# Fitting a helical minibinder to an HxlR family regulator

A proline, the second of two in a row, sits in a loop between two strands of the target, an HxlR family transcriptional regulator from Cytophagales. This hairpin and the charged helices beside it form the site for a 71-residue minibinder. All structures and binding outcomes described here are computed, and none has been measured.

Target sequence: MNEPSQRTLKSDETTQLVLKKTLDIVCGKWRLYIIFQLTDQACRYGELRRRIPQVSEKVLVQELKELVGLGVIEKTTYNETPPRVEYRLTERGRKVLPILLQLKTVGETFLEV

Starting binder sequence: SMKLTKEQKKEILEDRDIFIEFYLEFAAEYGNEKALNDMMKALDEGKASEFWEEQKEIDEDFVDKLWDKNQ

Folding the sequences together gives this model.
């Protein structure tokens, strides 16, 4: 490596940004619970609340906003009156879903199942 | 029109989760910071059901007022 390149000089910054994004997506007590509920279907707020009864409503609302902001899920507001709102995985969220599902292996390993 | 029909207002008020969904959408989507803070406070205190019931009984036109604040 005789001369630094733009890519080389930014390598550590890029690695930190990638790691931060990864942790933002996977490091939330309820984020994977929400993502997994959206594997096969879009859901309204009430459907998610009923399917994850252990999460408080405040936390559910906050996590949904965060996952939307991260680009993992999207909110669709249908042009109806009154509007109907559904949450679903984005294309990028669906692309990484198989990897996220493999994170169950961590739990299985430490629960010995 | 920007006005909700009687049937649409009934639909929003009749189901707690639809009410919360509606309230959050209109407060968050249209930048009504006070309305959003009121609902978030109720959620934080575990009082979303009480908040829903109070809105139904105190002001039968509150759905219109929330809708109008976001227009």
């Amino acid at each position: 490596m005789n001369e630094p390149s733009q890519r080389t000089l930014k390598s550590d910054e890029t690695t930190q940004l990638v790691l931060k994004k990864t942790l933002d997506i996977v490091c939330g007590k309820w984020r994977l619970y929400i993502i997994f509920q959206l594997t096969d279907q879009a859901c309204r707020y009430g459907e998610l609340r009923r399917r994850i009864p252990q999460v408080s409503e405040k936390v559910l609302v906050q996590e949904l906003k965060e996952l939307v902001g991260l680009g993992v899920i999207e909110k669709t507001t249908y042009n109806e009156t009154p509007p109907r709102v559904e949450y679903r995985l984005t294309e990028r969220g669906r692309k990484v879903l198989p990897i996220l599902l493999q994170l169950k292996t961590v739990g299985e390993t430490f629960l010995e199942v | 029109s920007m006005k909700l029909t009687k049937e649409q207002k009934k639909e929003i008020l009749e189901d707690r989760d639809i009410f919360i969904e509606f309230y959050l959408e209109f407060a968050a989507e249209y930048g009504n910071e006070k309305a959003l803070n009121d609902m978030m406070k109720a959620l934080d205190e575990g009082k979303a059901s009480e908040f829903w019931e109070e809105q139904k009984e105190i002001d039968e036109d509150f759905v219109d007022k929330l809708w109008d604040k976001n227009q």

In the starting model, binder helix 1 meets the target loop that holds P82 and P83. Helix 2 runs from target R49 and R50 across to the strand residues K75, T77 and V85, while helix 3 rests on target E57, K58 and V61. Each round makes replacements in the current lead, the best design so far, and is judged against it.

## The face of the hairpin

Round 1 tests I18L/L36Y. Binder I18, in helix 2, only grazes target R44, and L36, in helix 3, has no lasting contact. Computationally, the binder carrying I18L/L36Y compares very favorably with the start, and it becomes the current lead.

The pose shifts: L18 lies against target P83 and V85, binder M2 gains target T77 and N79, and binder E21 gives up its salt bridge to target R44. Leucine branches farther from the backbone than isoleucine, which may suit this nonpolar patch. Y36 merely brushes target K65, although its contribution cannot be separated.

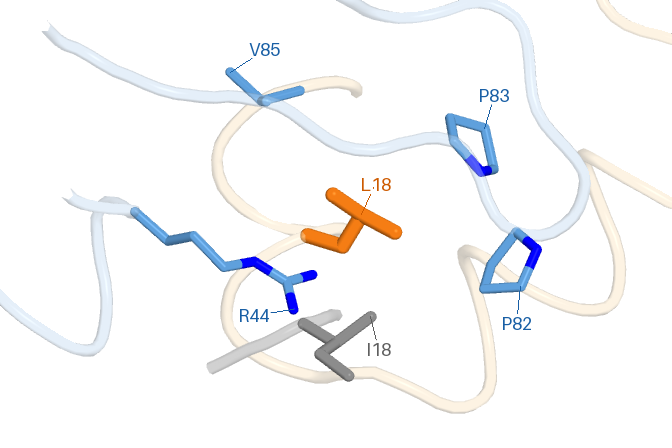
I18L is shown with the old side chain gray, the new one orange, and target R44, P82, P83 and V85 blue. Dashes in these pictures mark polar contacts in a single prediction; the text follows the consensus of the predictions, so the two can differ.

Round 2 tests L18I/F22L. Both helix 2 residues cover target P83 and V85, and F22 also reaches T77. The variant is predicted to be a far weaker binder than the current lead. I18 again just skims target R44, L22 keeps only P83, and binder M2 leaves the hairpin as the pose shifts. Poorer coverage of the nonpolar patch is the likely cause.

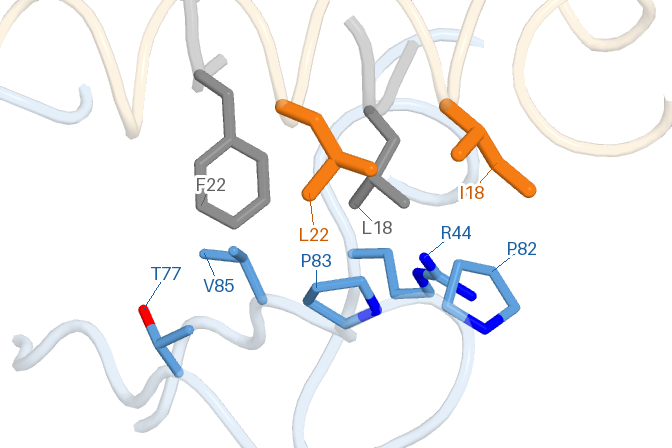
L18I/F22L is shown with target R44, T77, P82, P83 and V85.

Round 3 tests E21M/L43S. Binder E21, in helix 2, touches target Y45 and V85, pairs with K75 and hydrogen bonds to Y87. Binder L43, in helix 3, rests on target E57 and K58. If the binder takes on this pair, its modelled engagement will likely be severely impaired. No reliable pose emerges. Methionine lacks glutamate's polar tip and serine lacks leucine's bulk, so either could be responsible.

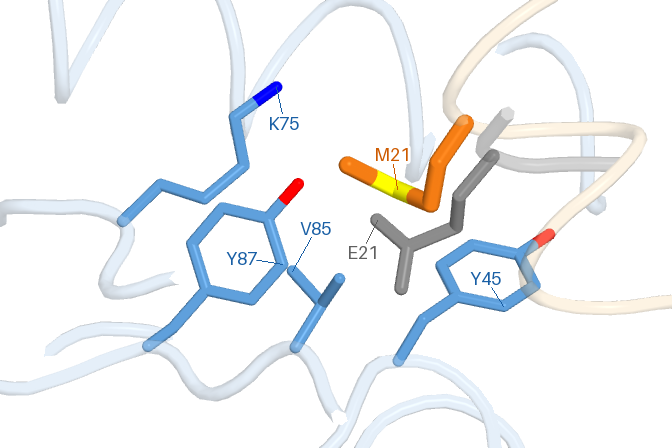
E21M is shown with target Y45, K75, V85 and Y87.

Round 4 tests I20Y/E21H, changing the same glutamate and its neighbor I20, which lightly touches target E57. Given these replacements, the binder is expected to bind much worse. Its placement becomes uncertain. Histidine may fail to reproduce the polar contacts, or tyrosine may crowd the interface.

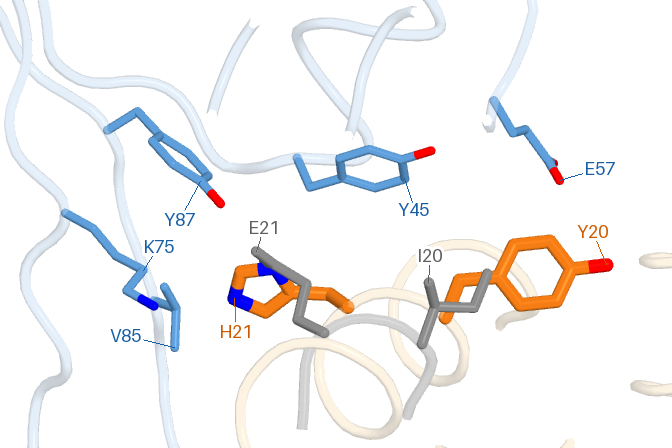
I20Y/E21H is shown with target Y45, E57, K75, V85 and Y87.

## The binder's N terminus and the flanking contacts

Round 5 tests M2H/E25D. Binder M2, in the N-terminal loop, lies across target T77, N79 and P83, while E25, in helix 2, forms a salt bridge with target K75. In the prediction, this mutant looks like a step backward. D25 keeps the bridge, but H2 finds no stable partner and binder L18 loses target V85. The lost packing seems a likelier cause than the shorter acid.

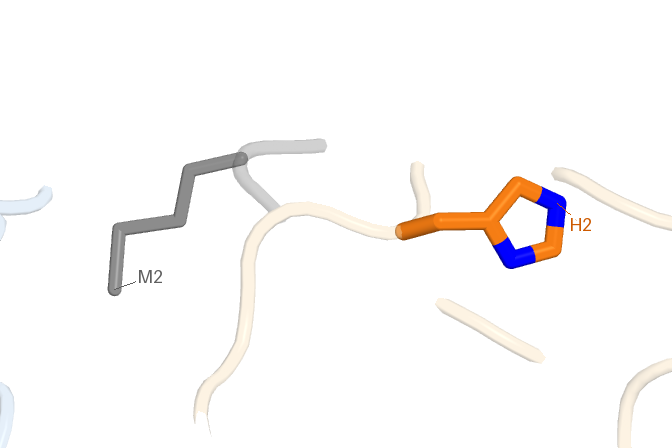
M2H is shown with the old binder laid onto the new pose and no target residue near enough to draw.

Round 6 tests M2E/L43I, altering the methionine on the hairpin and the leucine against target E57 and K58. Computationally, this binder compares very unfavorably with the current lead. I43 keeps both partners, but E2 only grazes target T81. The pose shifts, and binder Q8 loses its hydrogen bonds to target N79 and E80. A charged group probably substitutes poorly for methionine, though isoleucine's shape may also matter.

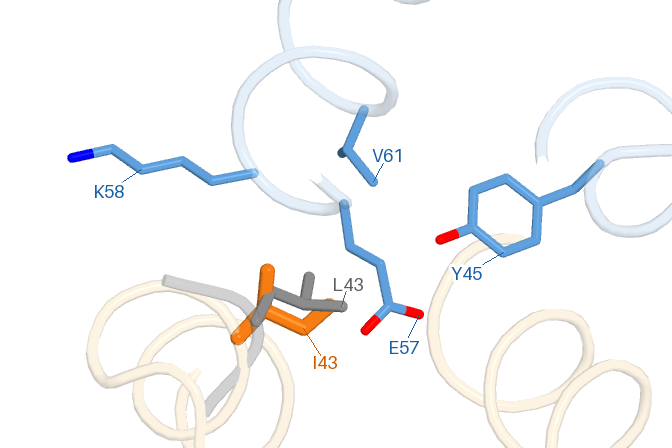
L43I is shown with target Y45, E57, K58 and V61.

Round 7 tests E11V/E21N. Binder E11, in helix 1, leans on target P82, and E21 bonds to target K75 and Y87 while touching Y45 and V85. The variant is predicted to bind about as well as the current lead, which is retained. V11 contacts target T81 and P82, while N21 keeps V85 and hydrogen bonds to K75. A neutral polar group may therefore suffice at position 21, unless a gain from valine masks a loss.

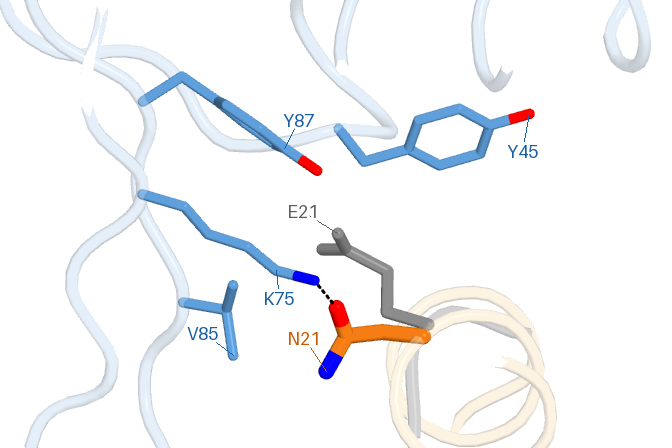
E21N is shown with target Y45, K75, V85 and Y87.

Round 8 tests E7K/L43I. Binder E7, in helix 1, touches target T81, and L43 sits on target E57 and K58. With these replacements, predicted engagement is greatly impaired. K7 has no lasting contact, I43 keeps its partners, and binder M2 comes off the hairpin. The shifted pose gains some of the same loop contacts as in round 6, which casts suspicion on the shared L43I without isolating it.

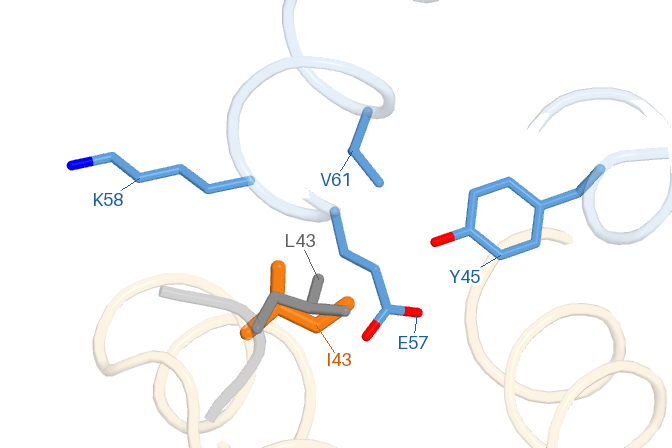
L43I is shown beside target Y45, E57, K58 and V61.

## Nonpolar contacts of helices 1 and 2

Round 9 tests I12K/L24A. Binder I12, in helix 1, meets target P83, and L24, in helix 2, meets target V61. If the binder is given this pair, it is expected to bind far worse. No dependable pose is found. Placing a charge against proline while trimming a leucine plausibly weakens two nonpolar contacts at once.

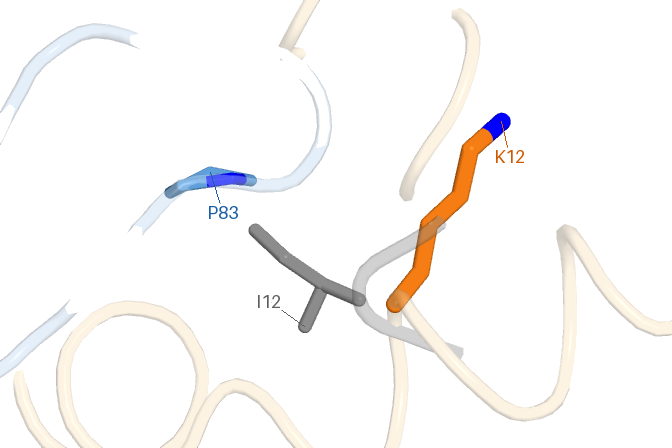
I12K is shown near target P83, with the variant laid onto the earlier design's pose.

Round 10 tests L18V/E25Y. Binder L18 covers target P83 and V85, and E25 pairs with target K75. As modelled, the mutant looks like a setback. V18 hardly reaches P83, and Y25 exchanges the salt bridge for contact with target T77. Binder K3 gains a backbone hydrogen bond to target N79, apparently too little to offset the losses.

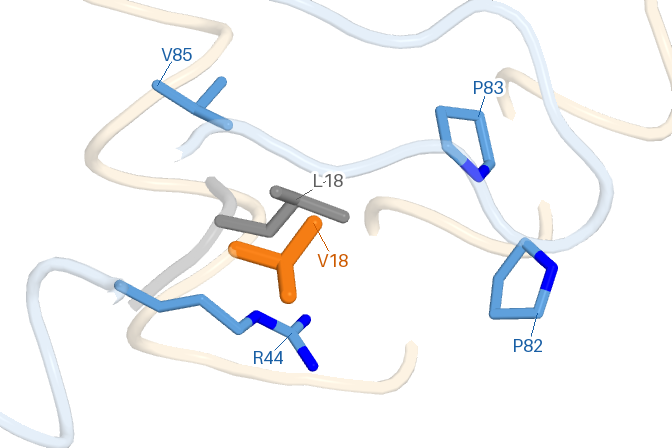
L18V is shown with target R44, P82, P83 and V85.

## The target's charged helices

Round 11 tests M2S/D17M. Binder M2 lies on the hairpin, while D17, in helix 2, touches target Y45 and G46 and pairs with R49 and R50, close to the like-charged E57. Computationally, the binder carrying M2S/D17M fares far worse than the current lead. It cannot be placed with confidence. Serine probably reaches too little of the hairpin, and methionine cannot form salt bridges with the arginines.

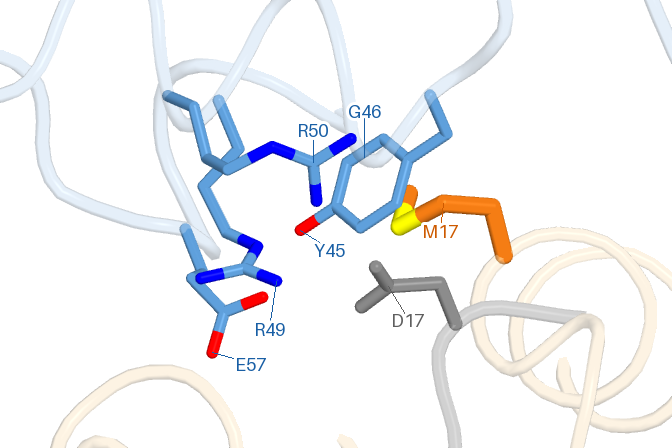
D17M is shown with target Y45, G46, R49, R50 and E57, the variant laid onto the earlier design's pose.

Round 12 tests D17V/F22Q, replacing that aspartate and the ring that spans target T77, P83 and V85. This variant is predicted to be a much weaker binder than the current lead. Its pose is unresolved, but the chemistry suggests two mismatches: a nonpolar group facing arginines and a polar amide facing a largely nonpolar patch.

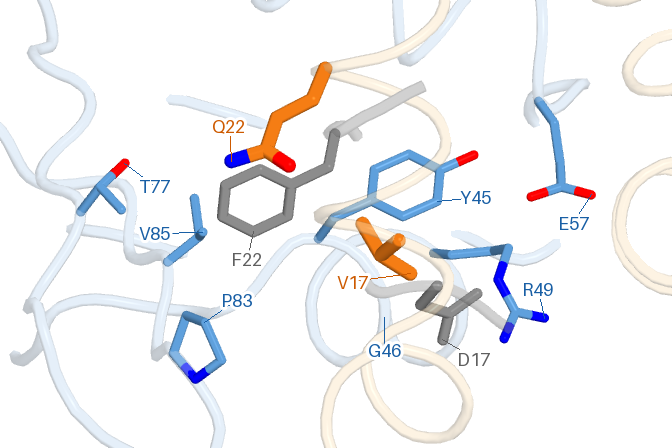
D17V/F22Q is shown on the earlier design's pose with target Y45, R49, T77, P83 and V85.

Round 13 tests M40L/D44E in helix 3. Binder M40 contacts target V61 and Q62, and D44 forms a salt bridge with target K58. If the binder takes on both, its computed engagement will likely fall sharply. There is no trustworthy pose to explain why. Both replacements conserve chemical character, so length or shape may matter at one or both positions.

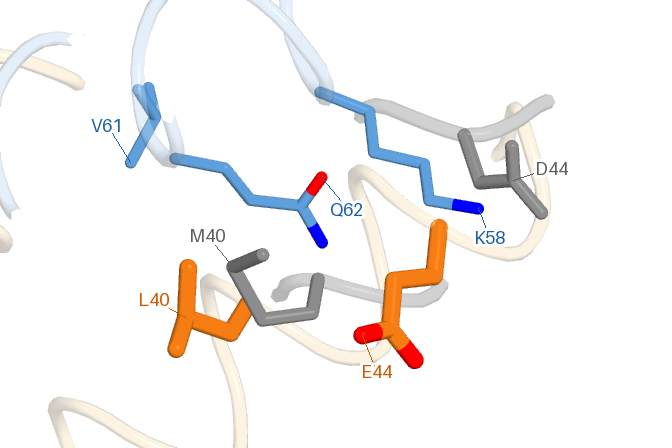
M40L/D44E is shown with target K58, V61 and Q62.

Round 14 tests Q8E/R16E. Binder Q8, in helix 1, hydrogen bonds to target N79 and the E80 backbone. Binder R16, in helix 2, pairs with target E57 but lies near R49. Given this pair, the binder is expected to bind much more poorly, and its placement is unreliable. Glutamate lacks glutamine's hydrogen bond donor at position 8 and could repel target E57 from position 16.

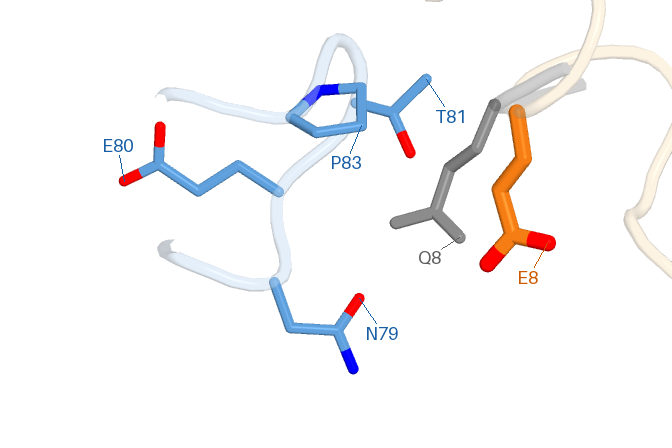
Q8E is shown on the earlier design's pose with target N79, E80, T81 and P83.

Round 15 tests R16N/L43Q. Both original residues engage target E57, one through charge and the other through packing that extends to K58. In the prediction, the mutant looks like a large step backward. No pose is well supported. Losing the salt bridge, making position 43 polar, or both could account for this.

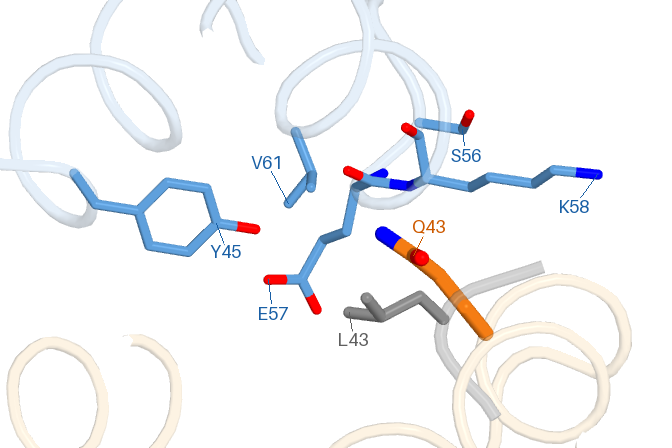
L43Q is shown on the earlier design's pose with target Y45, S56, E57, K58 and V61.

## Around the proline pair

Round 16 tests E11A/I12V in helix 1, where E11 touches target P82 and I12 touches target P83. Computationally, the binder carrying E11A/I12V compares favorably with the current lead and takes its place, with I18L/L36Y retained.

Both smaller residues keep their proline contacts, and binder E21 loses its salt bridge to target K75. These contacts do not explain the gain, although compact side chains may sit more easily against the rigid prolines.

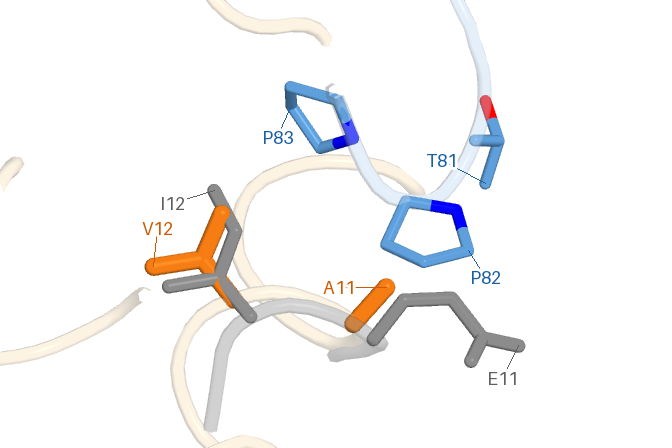
E11A/I12V is shown with target T81, P82 and P83.

Round 17 tests Q8F/E25Y. Binder Q8 bonds to target N79 and E80 and touches T81 and P83, while E25 pairs with target K75. The variant is predicted to be a far weaker binder than the new lead. F8 keeps only P83, and Y25 has no steady partner. Binder E21 regains target K75, but the rings seem unable to make up for the polar contacts they displace.

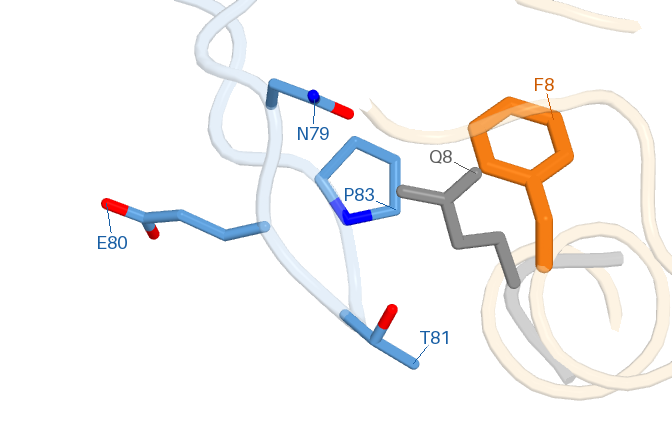
Q8F is shown with target N79, E80, T81 and P83.

Round 18 tests L18V/F22Y. Both binder residues cover target P83 and V85, with F22 extending to T77. If the binder takes on this pair, its engagement is predicted to be strongly impaired. V18 only skims target R44, P82 and P83, and Y22 loses T77. As in round 10, valine appears too short, and the added hydroxyl may carry its own cost.

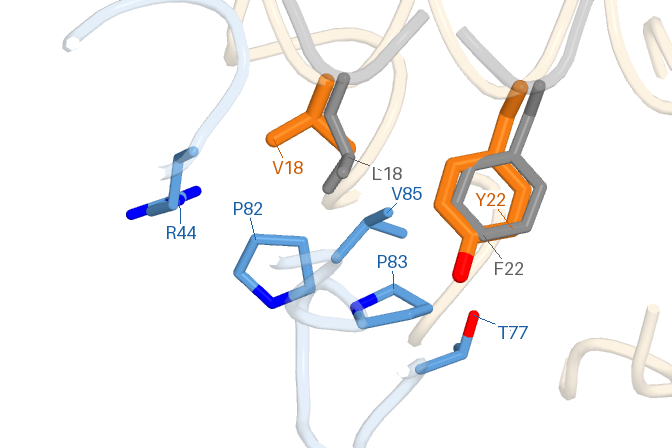
L18V/F22Y is shown with target R44, T77, P82, P83 and V85.

## The whole interface

The best design overall comes from round 16 and carries E11A/I12V/I18L/L36Y. It is predicted to bind far better than the start, and its interface is modelled with confidence.

Final binder sequence: SMKLTKEQKKAVLEDRDLFIEFYLEFAAEYGNEKAYNDMMKALDEGKASEFWEEQKEIDEDFVDKLWDKNQ

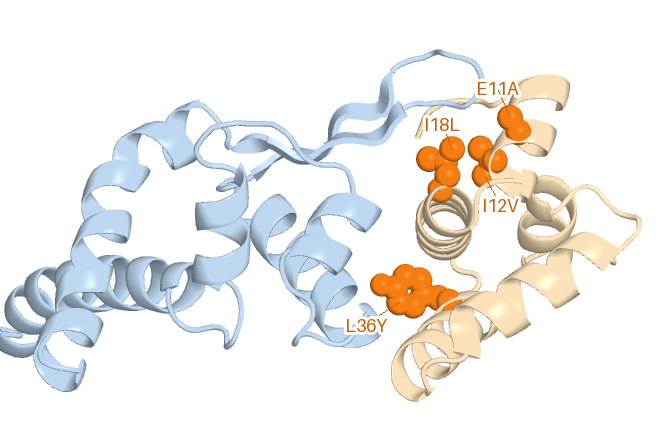
The final complex is shown with the target pale blue, the binder pale orange, and side chains that differ from the start as orange spheres.

Because the replacements come in pairs, preferences at single positions remain inferences. On the target's hairpin, the predictions favor nonpolar cover around P83: leucine at binder position 18, phenylalanine at 22 and methionine at 2, with compact alanine and valine at 11 and 12 against the prolines. On the target's helices, they favor leucine at 24 and methionine at 40 against V61, and leucine at 43 against E57 and K58.

Around this packing, the predictions favor matched polar groups: binder Q8 for the target loop, R16 for target E57, D17 for target R49, E25 for target K75 and D44 for target K58. Binder position 21 appears to suit glutamate or asparagine, so hydrogen bonding may matter more there than charge.

The predictions disfavor variants with beta-branched residues at binder positions 18 or 43, polar residues at 2, 22 or 43, lysine at 12, or nonpolar residues at 8, 17 or 21. Even conservative exchanges in helix 3 appear best avoided.